User: The site I want to cover is mostly greasy, a patch of aliphatic side chains and one phenylalanine spread over helices and a strand. It is also broken up by charged residues and by backbone polar groups that lose water when a binder lands on them. How does one small protein satisfy both? The target is the transcriptional regulator DauR-like HTH domain-containing protein from Dermacoccaceae, and the binder is a 93-residue minibinder.
Target sequence: MSESSSRLEDALSELLERVGGVVVSDPQPDDVPITFDGSTIHVRVPAAEHDLSDGLSRLIQSVETELGAPLSSLPRAQKQHAVRLLEERGAFEMRRSAETVAEAMNLSRFTIYNYLNRMRESS
Starting binder: PSWKDEVDDYLNEIIDILEDILDEAKKSGASSSIKLNIKKYMVYVYAAKVMIKLVPNKSDAKKIIKILKSKNTSKDYKDIMDEVIDKILEILN

This is the structural model for those sequences.
Amino acid sequence: MSESSSRLEDALSELLERVGGVVVSDPQPDDVPITFDGSTIHVRVPAAEHDLSDGLSRLIQSVETELGAPLSSLPRAQKQHAVRLLEERGAFEMRRSAETVAEAMNLSRFTIYNYLNRMRESS
Amino acid sequence: PSWKDEVDDYLNEIIDILEDILDEAKKSGASSSIKLNIKKYMVYVYAAKVMIKLVPNKSDAKKIIKILKSKNTSKDYKDIMDEVIDKILEILN
Repeated sequence: MSESSSRLEDALSELLERVGGVVVSDPQPDDVPITFDGSTIHVRVPAAEHDLSDGLSRLIQSVETELGAPLSSLPRAQKQHAVRLLEERGAFEMRRSAETVAEAMNLSRFTIYNYLNRMRESS
Repeated sequence: PSWKDEVDDYLNEIIDILEDILDEAKKSGASSSIKLNIKKYMVYVYAAKVMIKLVPNKSDAKKIIKILKSKNTSKDYKDIMDEVIDKILEILN
């Protein structure tokens, strides 16, 4: 029985949210092992691919519905507008979102970063 | 005790530095592997913050902090982190 491990896990769980970390019971080689008082817990920090959830897909779909076409088929000026709409809706706070949006628009991720940088400079 | 509060203050400073490093990595388009390694080190720092509260004395705290120091393998920010970590180890002597 590991009362110290349970106290560690409980106290740590809120702090881990800041990096998207979760304590797991099925350890993998890339997990972070934390040893305390003879017991070890494992913390998984998600890769960016697993941050791609139904949430980002829904945001992309909502912008496509609003603009009336798939992101990949938009003229470049409307692709820039779509990036602005996605940024306003929090899409780029999600991990690997720039790669996913770039793929959906048939653009490079560097083009997405350039659009985002211009938006932040004009704020 | 005041030494636990002092150690926690320095661990918060480490977190602030790591958050700045992570933000810079995001702005510069650093690889997912680089950003993930920064986040993994933050996990070790968060764990240290909790463990310092749970230990009864400086000797146990020193063991925790030495392990934290050993977990940072970054060539780019290890010196900055070690400067703060060494201040913590001074408190724990």

Model: The structures and binding effects discussed here are plausible, but all are computed and none is measured. In the starting model, the binder's second helix does most of the work. Binder L36 and K39 lie against target V45, and K39 also meets target V19, as does binder M42. Binder K40 hydrogen-bonds to the backbone of target D30 and rests on V32. Further along, binder V43 sits among target L16, V32 and V43, Y44 covers V32 and I34, Y46 covers L15 and R18, and A47 meets I34. Binder V50 fills a space between target L8, A11 and L12, while M51, L54 and the loop residue V55 gather around target F36.

User: Take that as the current lead. What if E19L on the first helix is combined with K39Y, K40H and M51A on the second?

Model: The combination is predicted to be strongly damaging, so the current lead stays. E19 was only grazing target R18, but K39 covered V19 and V45, K40 held the D30 backbone, and M51 covered F36. The model finds no reliable placement for the new binder, so the replacement contacts can't be read. One possible reason is that alanine is too small to cover F36 as methionine did, though four changes came together.

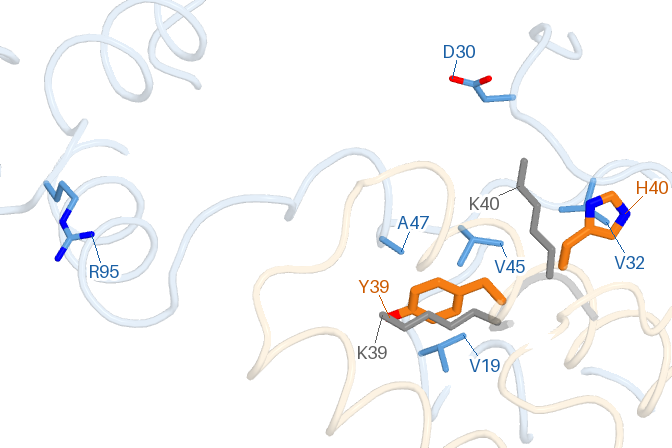
K39Y and K40H near target V19, D30, V32 and V45, with the old side chains gray, the new ones orange and the target's residues blue. Only one of the repeated predictions is pictured each time, with dashes for its possible hydrogen bonds; the discussion ignores those that don't recur across predictions.

User: Starting again from the same lead, what about E19R, Y44I, V50I and L54I?

Model: This design underperforms the current lead in silico, by a plain margin. R19 now sits close to target R18, and two positive charges should repel. I44 keeps V32 but loses I34. I50 still touches L8 and A11 but trades L12 for L15, while I54 stays on F36 and the unchanged M51 picks up L8. The like charges are the likeliest problem, though nothing isolates them.

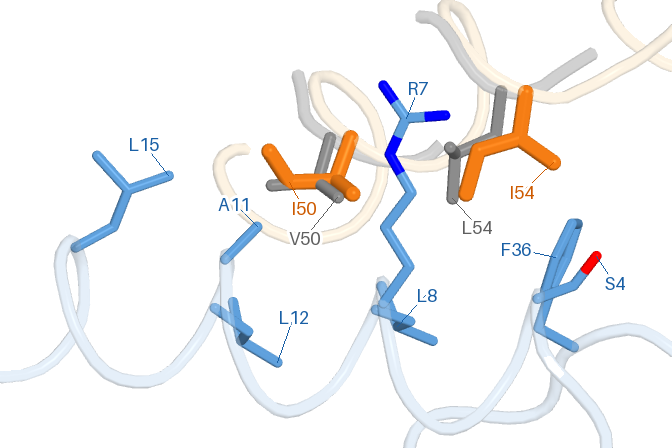
V50I and L54I beside target L8, A11, L12, L15 and F36.

User: Next, K40N, M42V, Y46W and M51L, all on the second helix?

Model: Predicted affinity decreases sharply, and the current lead is kept. K40 had its hydrogen bond to the D30 backbone, M42 touched V19, Y46 covered L15 and R18, and M51 covered F36. With all four replaced, the modelled binder has no trustworthy position on the target. Asparagine is shorter than lysine and may not reach D30, but that is only an inference.

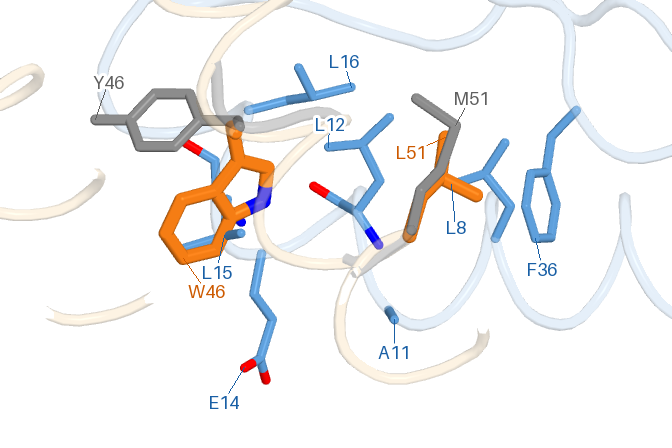
M51L and Y46W, laid onto the earlier design's pose, near target L8, L15, L16 and F36.

User: And K39Q, Y46W and L54F, with I64T on the third helix?

Model: It is predicted to be very harmful, even though some contacts grow. W46 reaches target E14, L15, R18 and V19, and F54 adds R7 to F36. But Q39 keeps only V45, T64 loses a slight touch on F36, and the whole binder shifts. Binder M42 then leaves V19, Y44 leaves I34 and V55 leaves F36. The larger aromatic rings may be pushing the helix out of place. The current lead is unchanged.

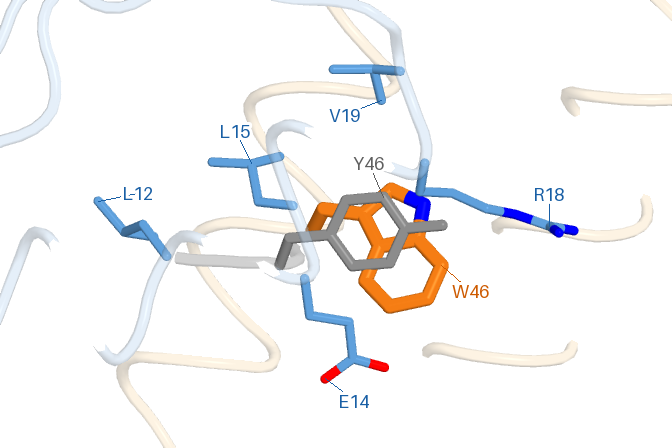
Y46W near target E14, L15, R18 and V19.

User: What about a smaller step at that position, Y46F, together with E19Q, M51R and V55T?

Model: This one is also predicted to be damaging, though less severely, and it isn't carried forward. Q19 gains a hydrogen bond to target R18, and F46 touches L15, L16, R18 and V19, more than tyrosine did. The losses are around F36: R51 only grazes it and T35, and T55 makes no lasting contact. V50 also lets go of L12. Putting polar side chains beside a phenylalanine probably costs more than the other changes gain.

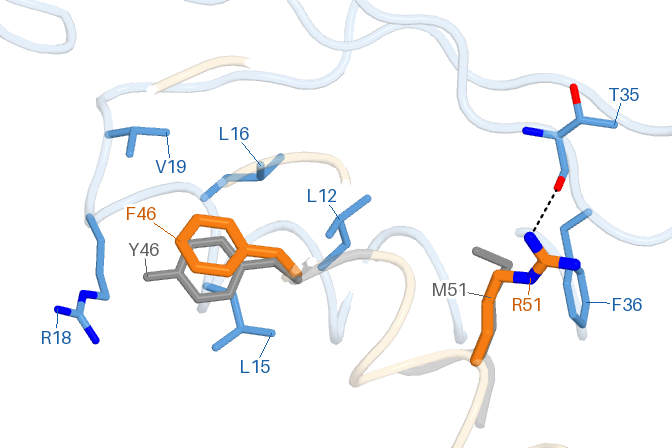
Y46F and M51R near target L15, R18, T35 and F36.

User: Now K39R, Y44R, Y46L and V55I?

Model: This design outperforms the current lead in silico and replaces it. R39 hydrogen-bonds to the backbone of target V19 and P46 while still lying on V45. R44 keeps V32, gives up I34 and hydrogen-bonds to the backbone of P33. L46 stays on L15 and exchanges R18 for V19, and I55 remains on F36. Nearby, M51 gains L8, and L54 gains R7 and L8. The arginines may help by pairing with backbone groups that would otherwise be left unsatisfied, but the four changes can't be separated.

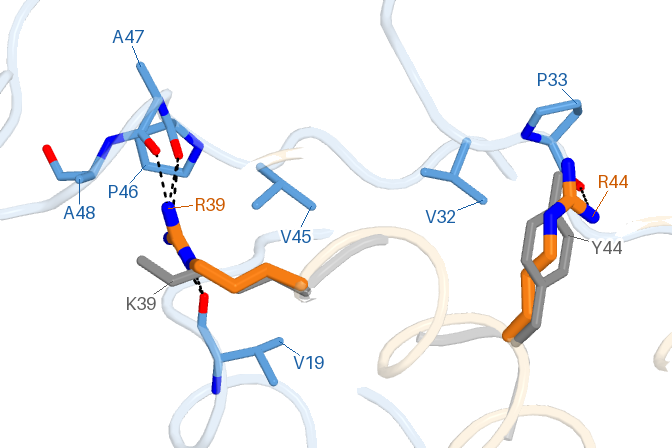
K39R and Y44R near target V19, V32, P33, V45 and P46.

User: So the current lead now carries R39, R44, L46 and I55. What do L36F, K40L, M42L and L46F do to it?

Model: They are predicted to be very harmful, so the new lead stands. In it, L36 touches target V45 and A47, K40 holds the D30 backbone beside V32 and V45, M42 meets V19, and L46 meets L15 and V19. The changed binder can't be placed with any confidence. Leucine at 40 can't hydrogen-bond through its side chain, which may be part of the trouble.

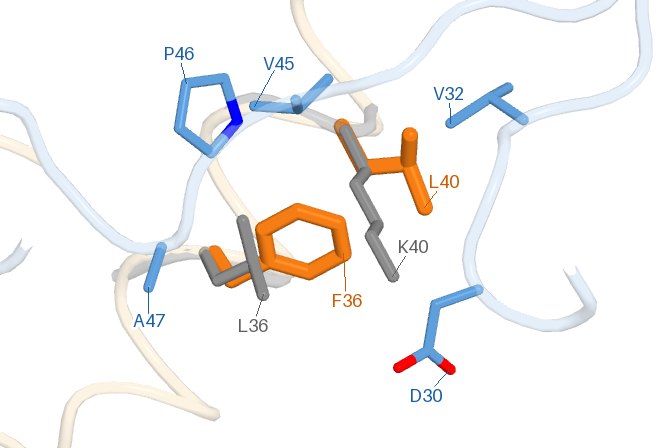
K40L and L36F, laid onto the earlier design's pose, near target D30, V32, V45 and A47.

User: How about D16R and E19P on the first helix, with L36F and R39K on the second?

Model: Predicted affinity decreases plainly, and the lead is kept. E19 had formed a salt bridge with target R18, which proline can't make. K39 still lies on V45 but loses both backbone hydrogen bonds, to V19 and P46. F36 swaps A47 for D30, and R16 finds no stable partner. Elsewhere, K40 loses its D30 bond and V45, and M51 loses L8. Losing so many polar contacts at once would fit the result.

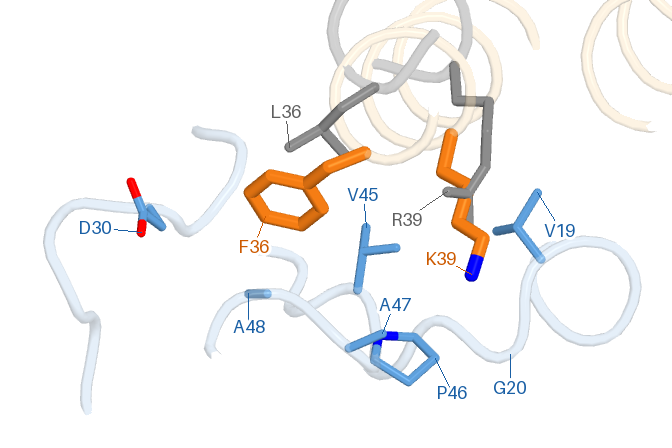
R39K and L36F near target V19, D30, V45, P46 and A47.

User: And I15T, R39I, V43A and L54Y?

Model: This design falls far below the current lead in silico and is dropped. I15 was only brushing target R18, but R39 held the V19 and P46 backbone, V43 sat among L16, V32 and V43, and L54 covered R7, L8 and F36. No dependable pose comes out for the variant. Alanine fills less of the greasy space that V43 occupied, which may contribute.

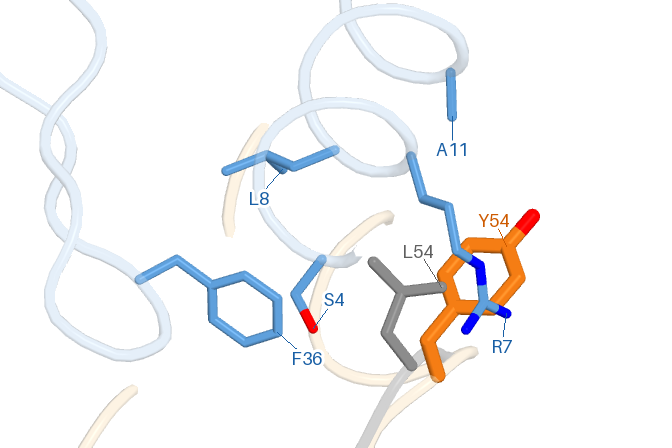
L54Y, laid onto the earlier design's pose, near target R7, L8 and F36.

User: What about L36F, K40S, L54I and I55L?

Model: It is predicted to be strongly damaging, and here the binder can still be placed. I54 keeps target R7, L8 and F36, and L55 keeps F36. F36 on the binder stays on V45 but trades A47 for D30. The clearest loss is at 40, where serine merely skims V32 and V45 and no longer bonds to the D30 backbone. Its short side chain is a likely reason, though not a proven one. The lead doesn't change.

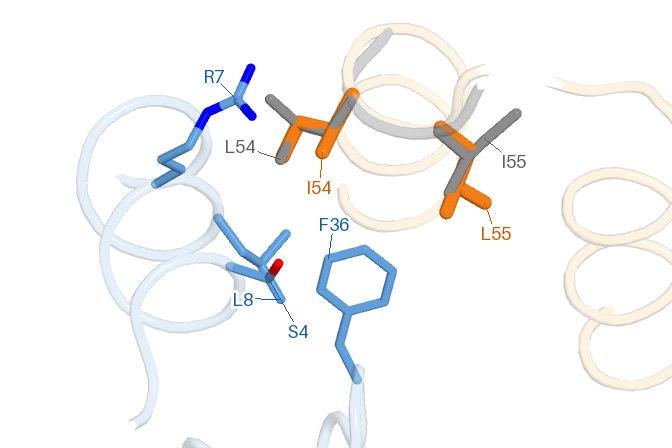
L54I and I55L near target R7, L8 and F36, with the old binder laid onto the new pose.

User: Then L36T, V50I, M51I and L54P?

Model: Predicted affinity drops a long way, and the lead remains. T36 keeps V45 but loses A47, and I51 keeps F36 but loses L8. I50 holds L8, A11 and L12 and even adds L15. P54, however, only just meets F36 where leucine also covered R7 and L8, and the binder shifts. Proline fits poorly within a helix, so it is a plausible cause of the disturbance.

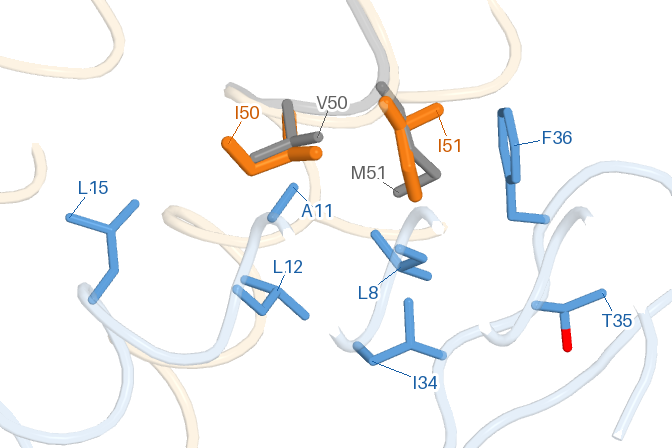
V50I and M51I near target L8, A11, L12, L15 and F36, with the old binder laid onto the new pose.

User: Could larger side chains do better, with S32H, V43M, L46Y and A47F?

Model: Together they are predicted to be very harmful, and the lead stays as it is. S32 had no lasting contact to lose. V43 was nestled among target L16, V32 and V43, L46 against L15 and V19, and A47 against L12 and I34. The new binder settles nowhere convincingly. Phenylalanine is far bulkier than alanine, so crowding at 47 is one possible explanation.

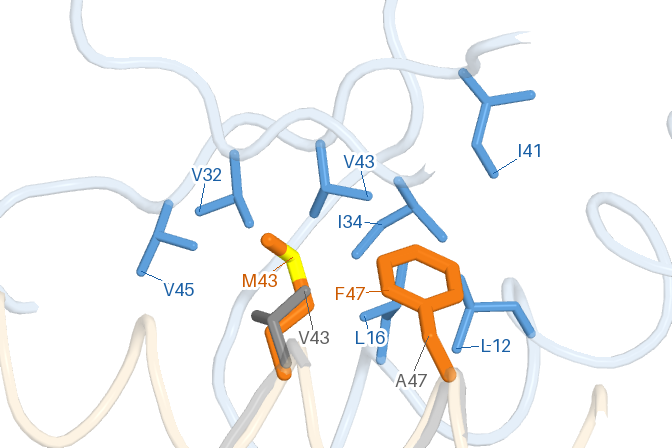
V43M and A47F, laid onto the earlier design's pose, near target L12, L16, V32, I34 and V43.

User: What about L36F, K40E, V43I and R44N?

Model: This design underperforms by a large margin in silico, so nothing is carried forward. The lead's L36 contacts, its K40 bond to the D30 backbone, the V43 packing and the R44 bond to the P33 backbone are all put at risk, and no believable pose replaces them. K40E also brings a negative charge towards the acidic D30, where repulsion is likely.

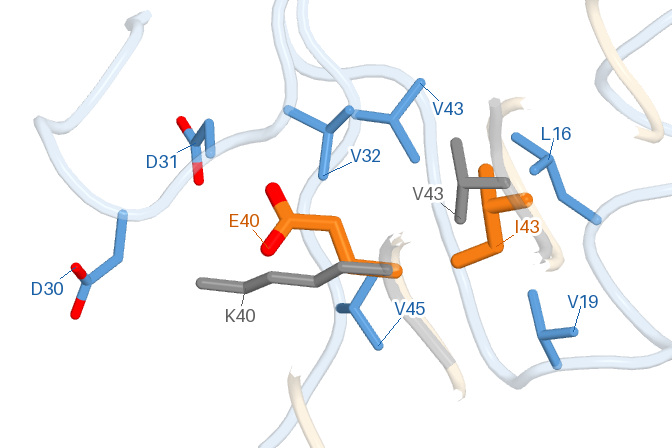
V43I and K40E, laid onto the earlier design's pose, near target L16, D30, V32 and V43.

User: And V43M, R44W, A47L and M51V?

Model: Again the prediction is strongly damaging, and the lead holds. V43 and A47 had filled their greasy spaces, R44 had lain on V32 while bonding to the P33 backbone, and M51 had covered L8 and F36. The variant's position is too uncertain to show what takes over. Tryptophan lacks arginine's charge and has a much bulkier ring, which may not suit the place beside P33.

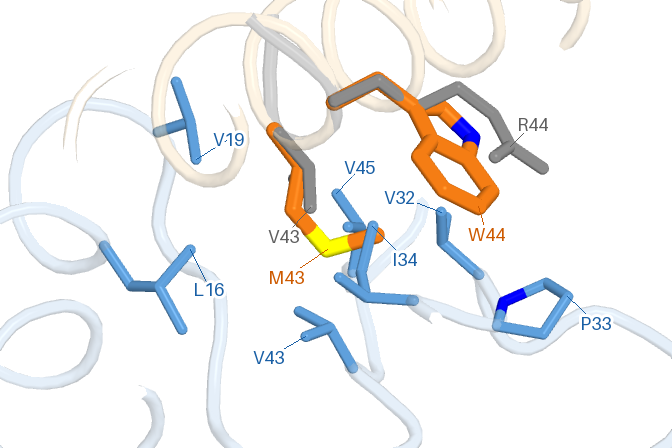
V43M and R44W, laid onto the earlier design's pose, near target L16, V32, P33 and V43.

User: Try L46P, M51F, L54F and I55V?

Model: They are predicted to be very harmful as a set, and the current lead survives. L46 had covered L15 and V19, M51 had covered L8 and F36, L54 had covered R7, L8 and F36, and I55 had touched F36. The model gives no firm placement for the new side chains. Proline at 46 probably disrupts the middle of the helix that carries most of the interface.

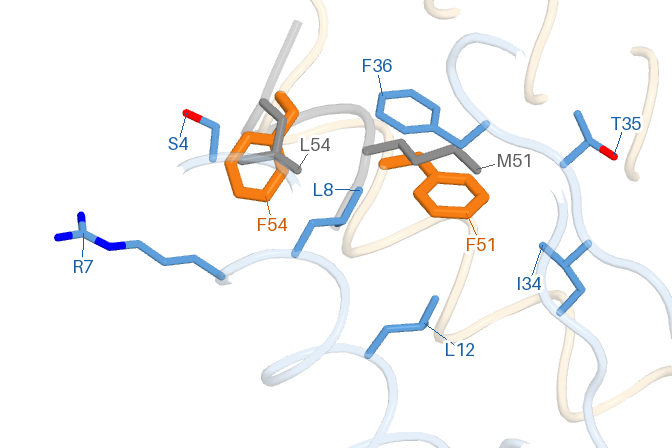
M51F and L54F near target R7, L8, T35 and F36.

User: What if L46E and M51K are joined by L54M and I55V?

Model: Predicted affinity decreases greatly, so this design is set aside. K51 does gain a hydrogen bond to the backbone of target T35 and keeps F36, though it gives up L8. M54 and V55 preserve the contacts of the residues they replace. E46 keeps L15 but loses V19, and elsewhere E19 loses its salt bridge with R18 and R39 its bond to the V19 backbone. A charged glutamate in a greasy spot is the likeliest cost.

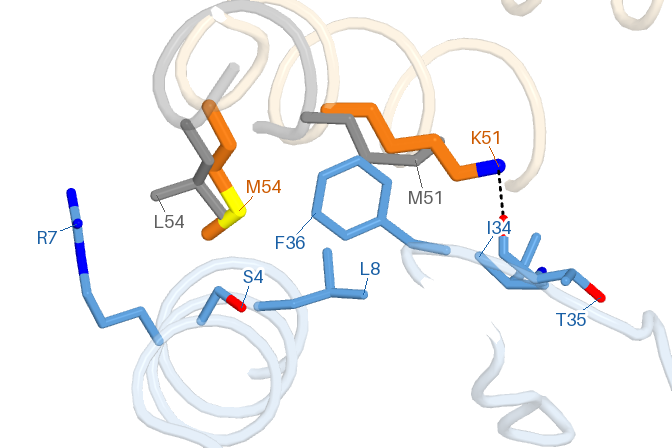
L54M and M51K near target R7, L8, T35 and F36.

User: Next, E19K, R44L, A47Q and L54M?

Model: This design is predicted to be far worse than the current lead, which is retained. E19 had its salt bridge with target R18, R44 its bond to the P33 backbone, A47 its contacts with L12 and I34, and L54 its cover over R7, L8 and F36. No steady pose emerges from the changes. E19K puts a positive charge where it would face R18, a likely source of repulsion.

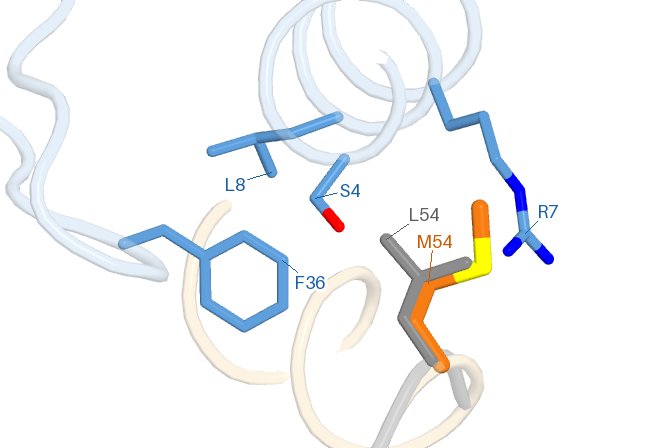
L54M, laid onto the earlier design's pose, near target R7, L8 and F36.

User: And E19P, R44Y, L46I and A47P?

Model: It is predicted to be strongly harmful, and the lead is unchanged. The same E19 salt bridge and R44 backbone bond are at stake, along with L46 on target L15 and V19 and A47 on L12 and I34. The modelled binder can't be located reliably. Proline at 47 sits well inside the second helix, so it may spoil the helix itself.

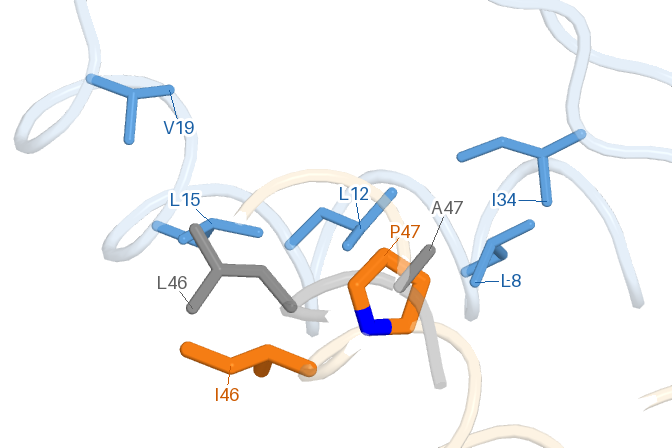
L46I and A47P near target L12, L15, V19 and I34.

User: What about N12E, I15F and S28K on the first helix, with M51K on the second?

Model: This design outperforms the current lead in silico and takes its place. E12, where asparagine had no lasting contact, forms a salt bridge with target R18, while the unchanged E19 gives its own up. F15 now lies on R18 and V19, where isoleucine only grazed R18. K51 loses L8 but keeps F36 and bonds to the T35 backbone. K28 touches nothing steadily, and K40 gains a salt bridge with D30. Opposite charges and a larger greasy surface may both help, but no single change can be credited.

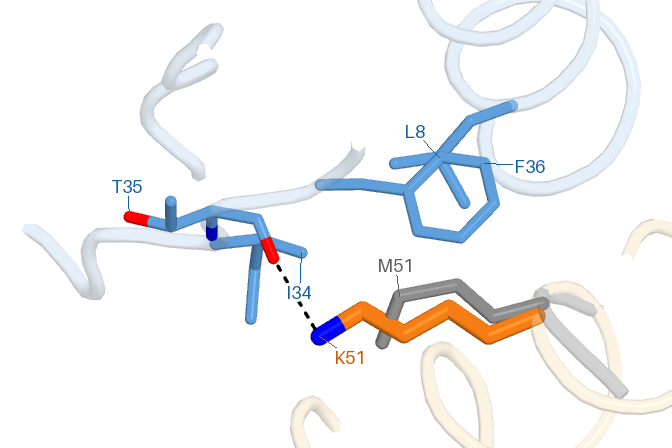
M51K near target L8, T35 and F36.

User: Which design is the overall best, and how does it compare with the start?

Model: That last one is the best, and it is predicted to be far better than the starting binder. It carries N12E, I15F, S28K, K39R, Y44R, Y46L, M51K and V55I, and its interface is modelled with confidence.
Final binder: PSWKDEVDDYLEEIFDILEDILDEAKKKGASSSIKLNIRKYMVRVLAAKVKIKLIPNKSDAKKIIKILKSKNTSKDYKDIMDEVIDKILEILN

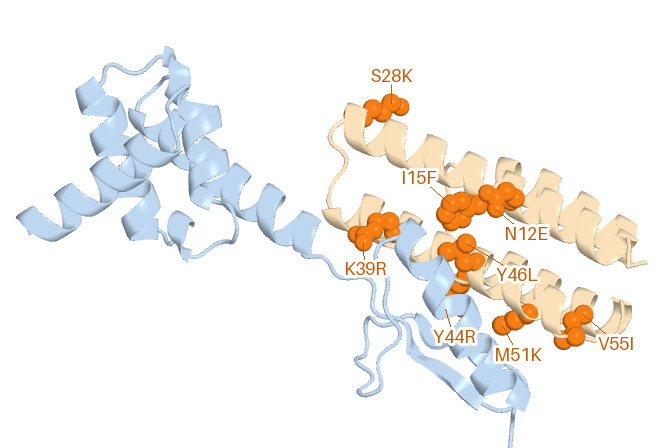
The whole final complex, with the target pale blue, the binder pale orange and the side chains that differ from the start shown as orange spheres.

User: So what does this target want from a binder?

Model: The predictions favor a second helix that is greasy where it faces the target's greasy patch and basic where it meets exposed backbone. V43, A47 and V50 belong to the greasy part. Every design that altered one of them lost ground, whether the new side chain was larger, smaller or polar, though always alongside other changes. L54 also looks best left as leucine, since isoleucine, methionine, phenylalanine, tyrosine and proline all appeared in losing designs. At 46, leucine came with a gain, while aromatic, acidic, proline and isoleucine versions came with losses. L36 and M42 were never improved either.

For the polar part, keep K40, which serves the backbone of target D30 and, in the final model, its charge too. All five replacements tried there came with large losses. Arginine at 39 and 44 is favored for reaching the backbone of V19, P46 and P33. Position 51 is less settled: lysine bonds to the T35 backbone in both designs that carry it, but one fell far behind and the other became the best. Isoleucine at 55 suits F36, though the evidence is shared with other changes.

Near target R18, the predictions favor a negative charge, from E19 or E12, and F15 adds greasy cover. Avoid placing positive charge against R18 or negative charge near D30, and avoid proline within the second helix. Since the changes came in groups, the next useful step is to test them one at a time.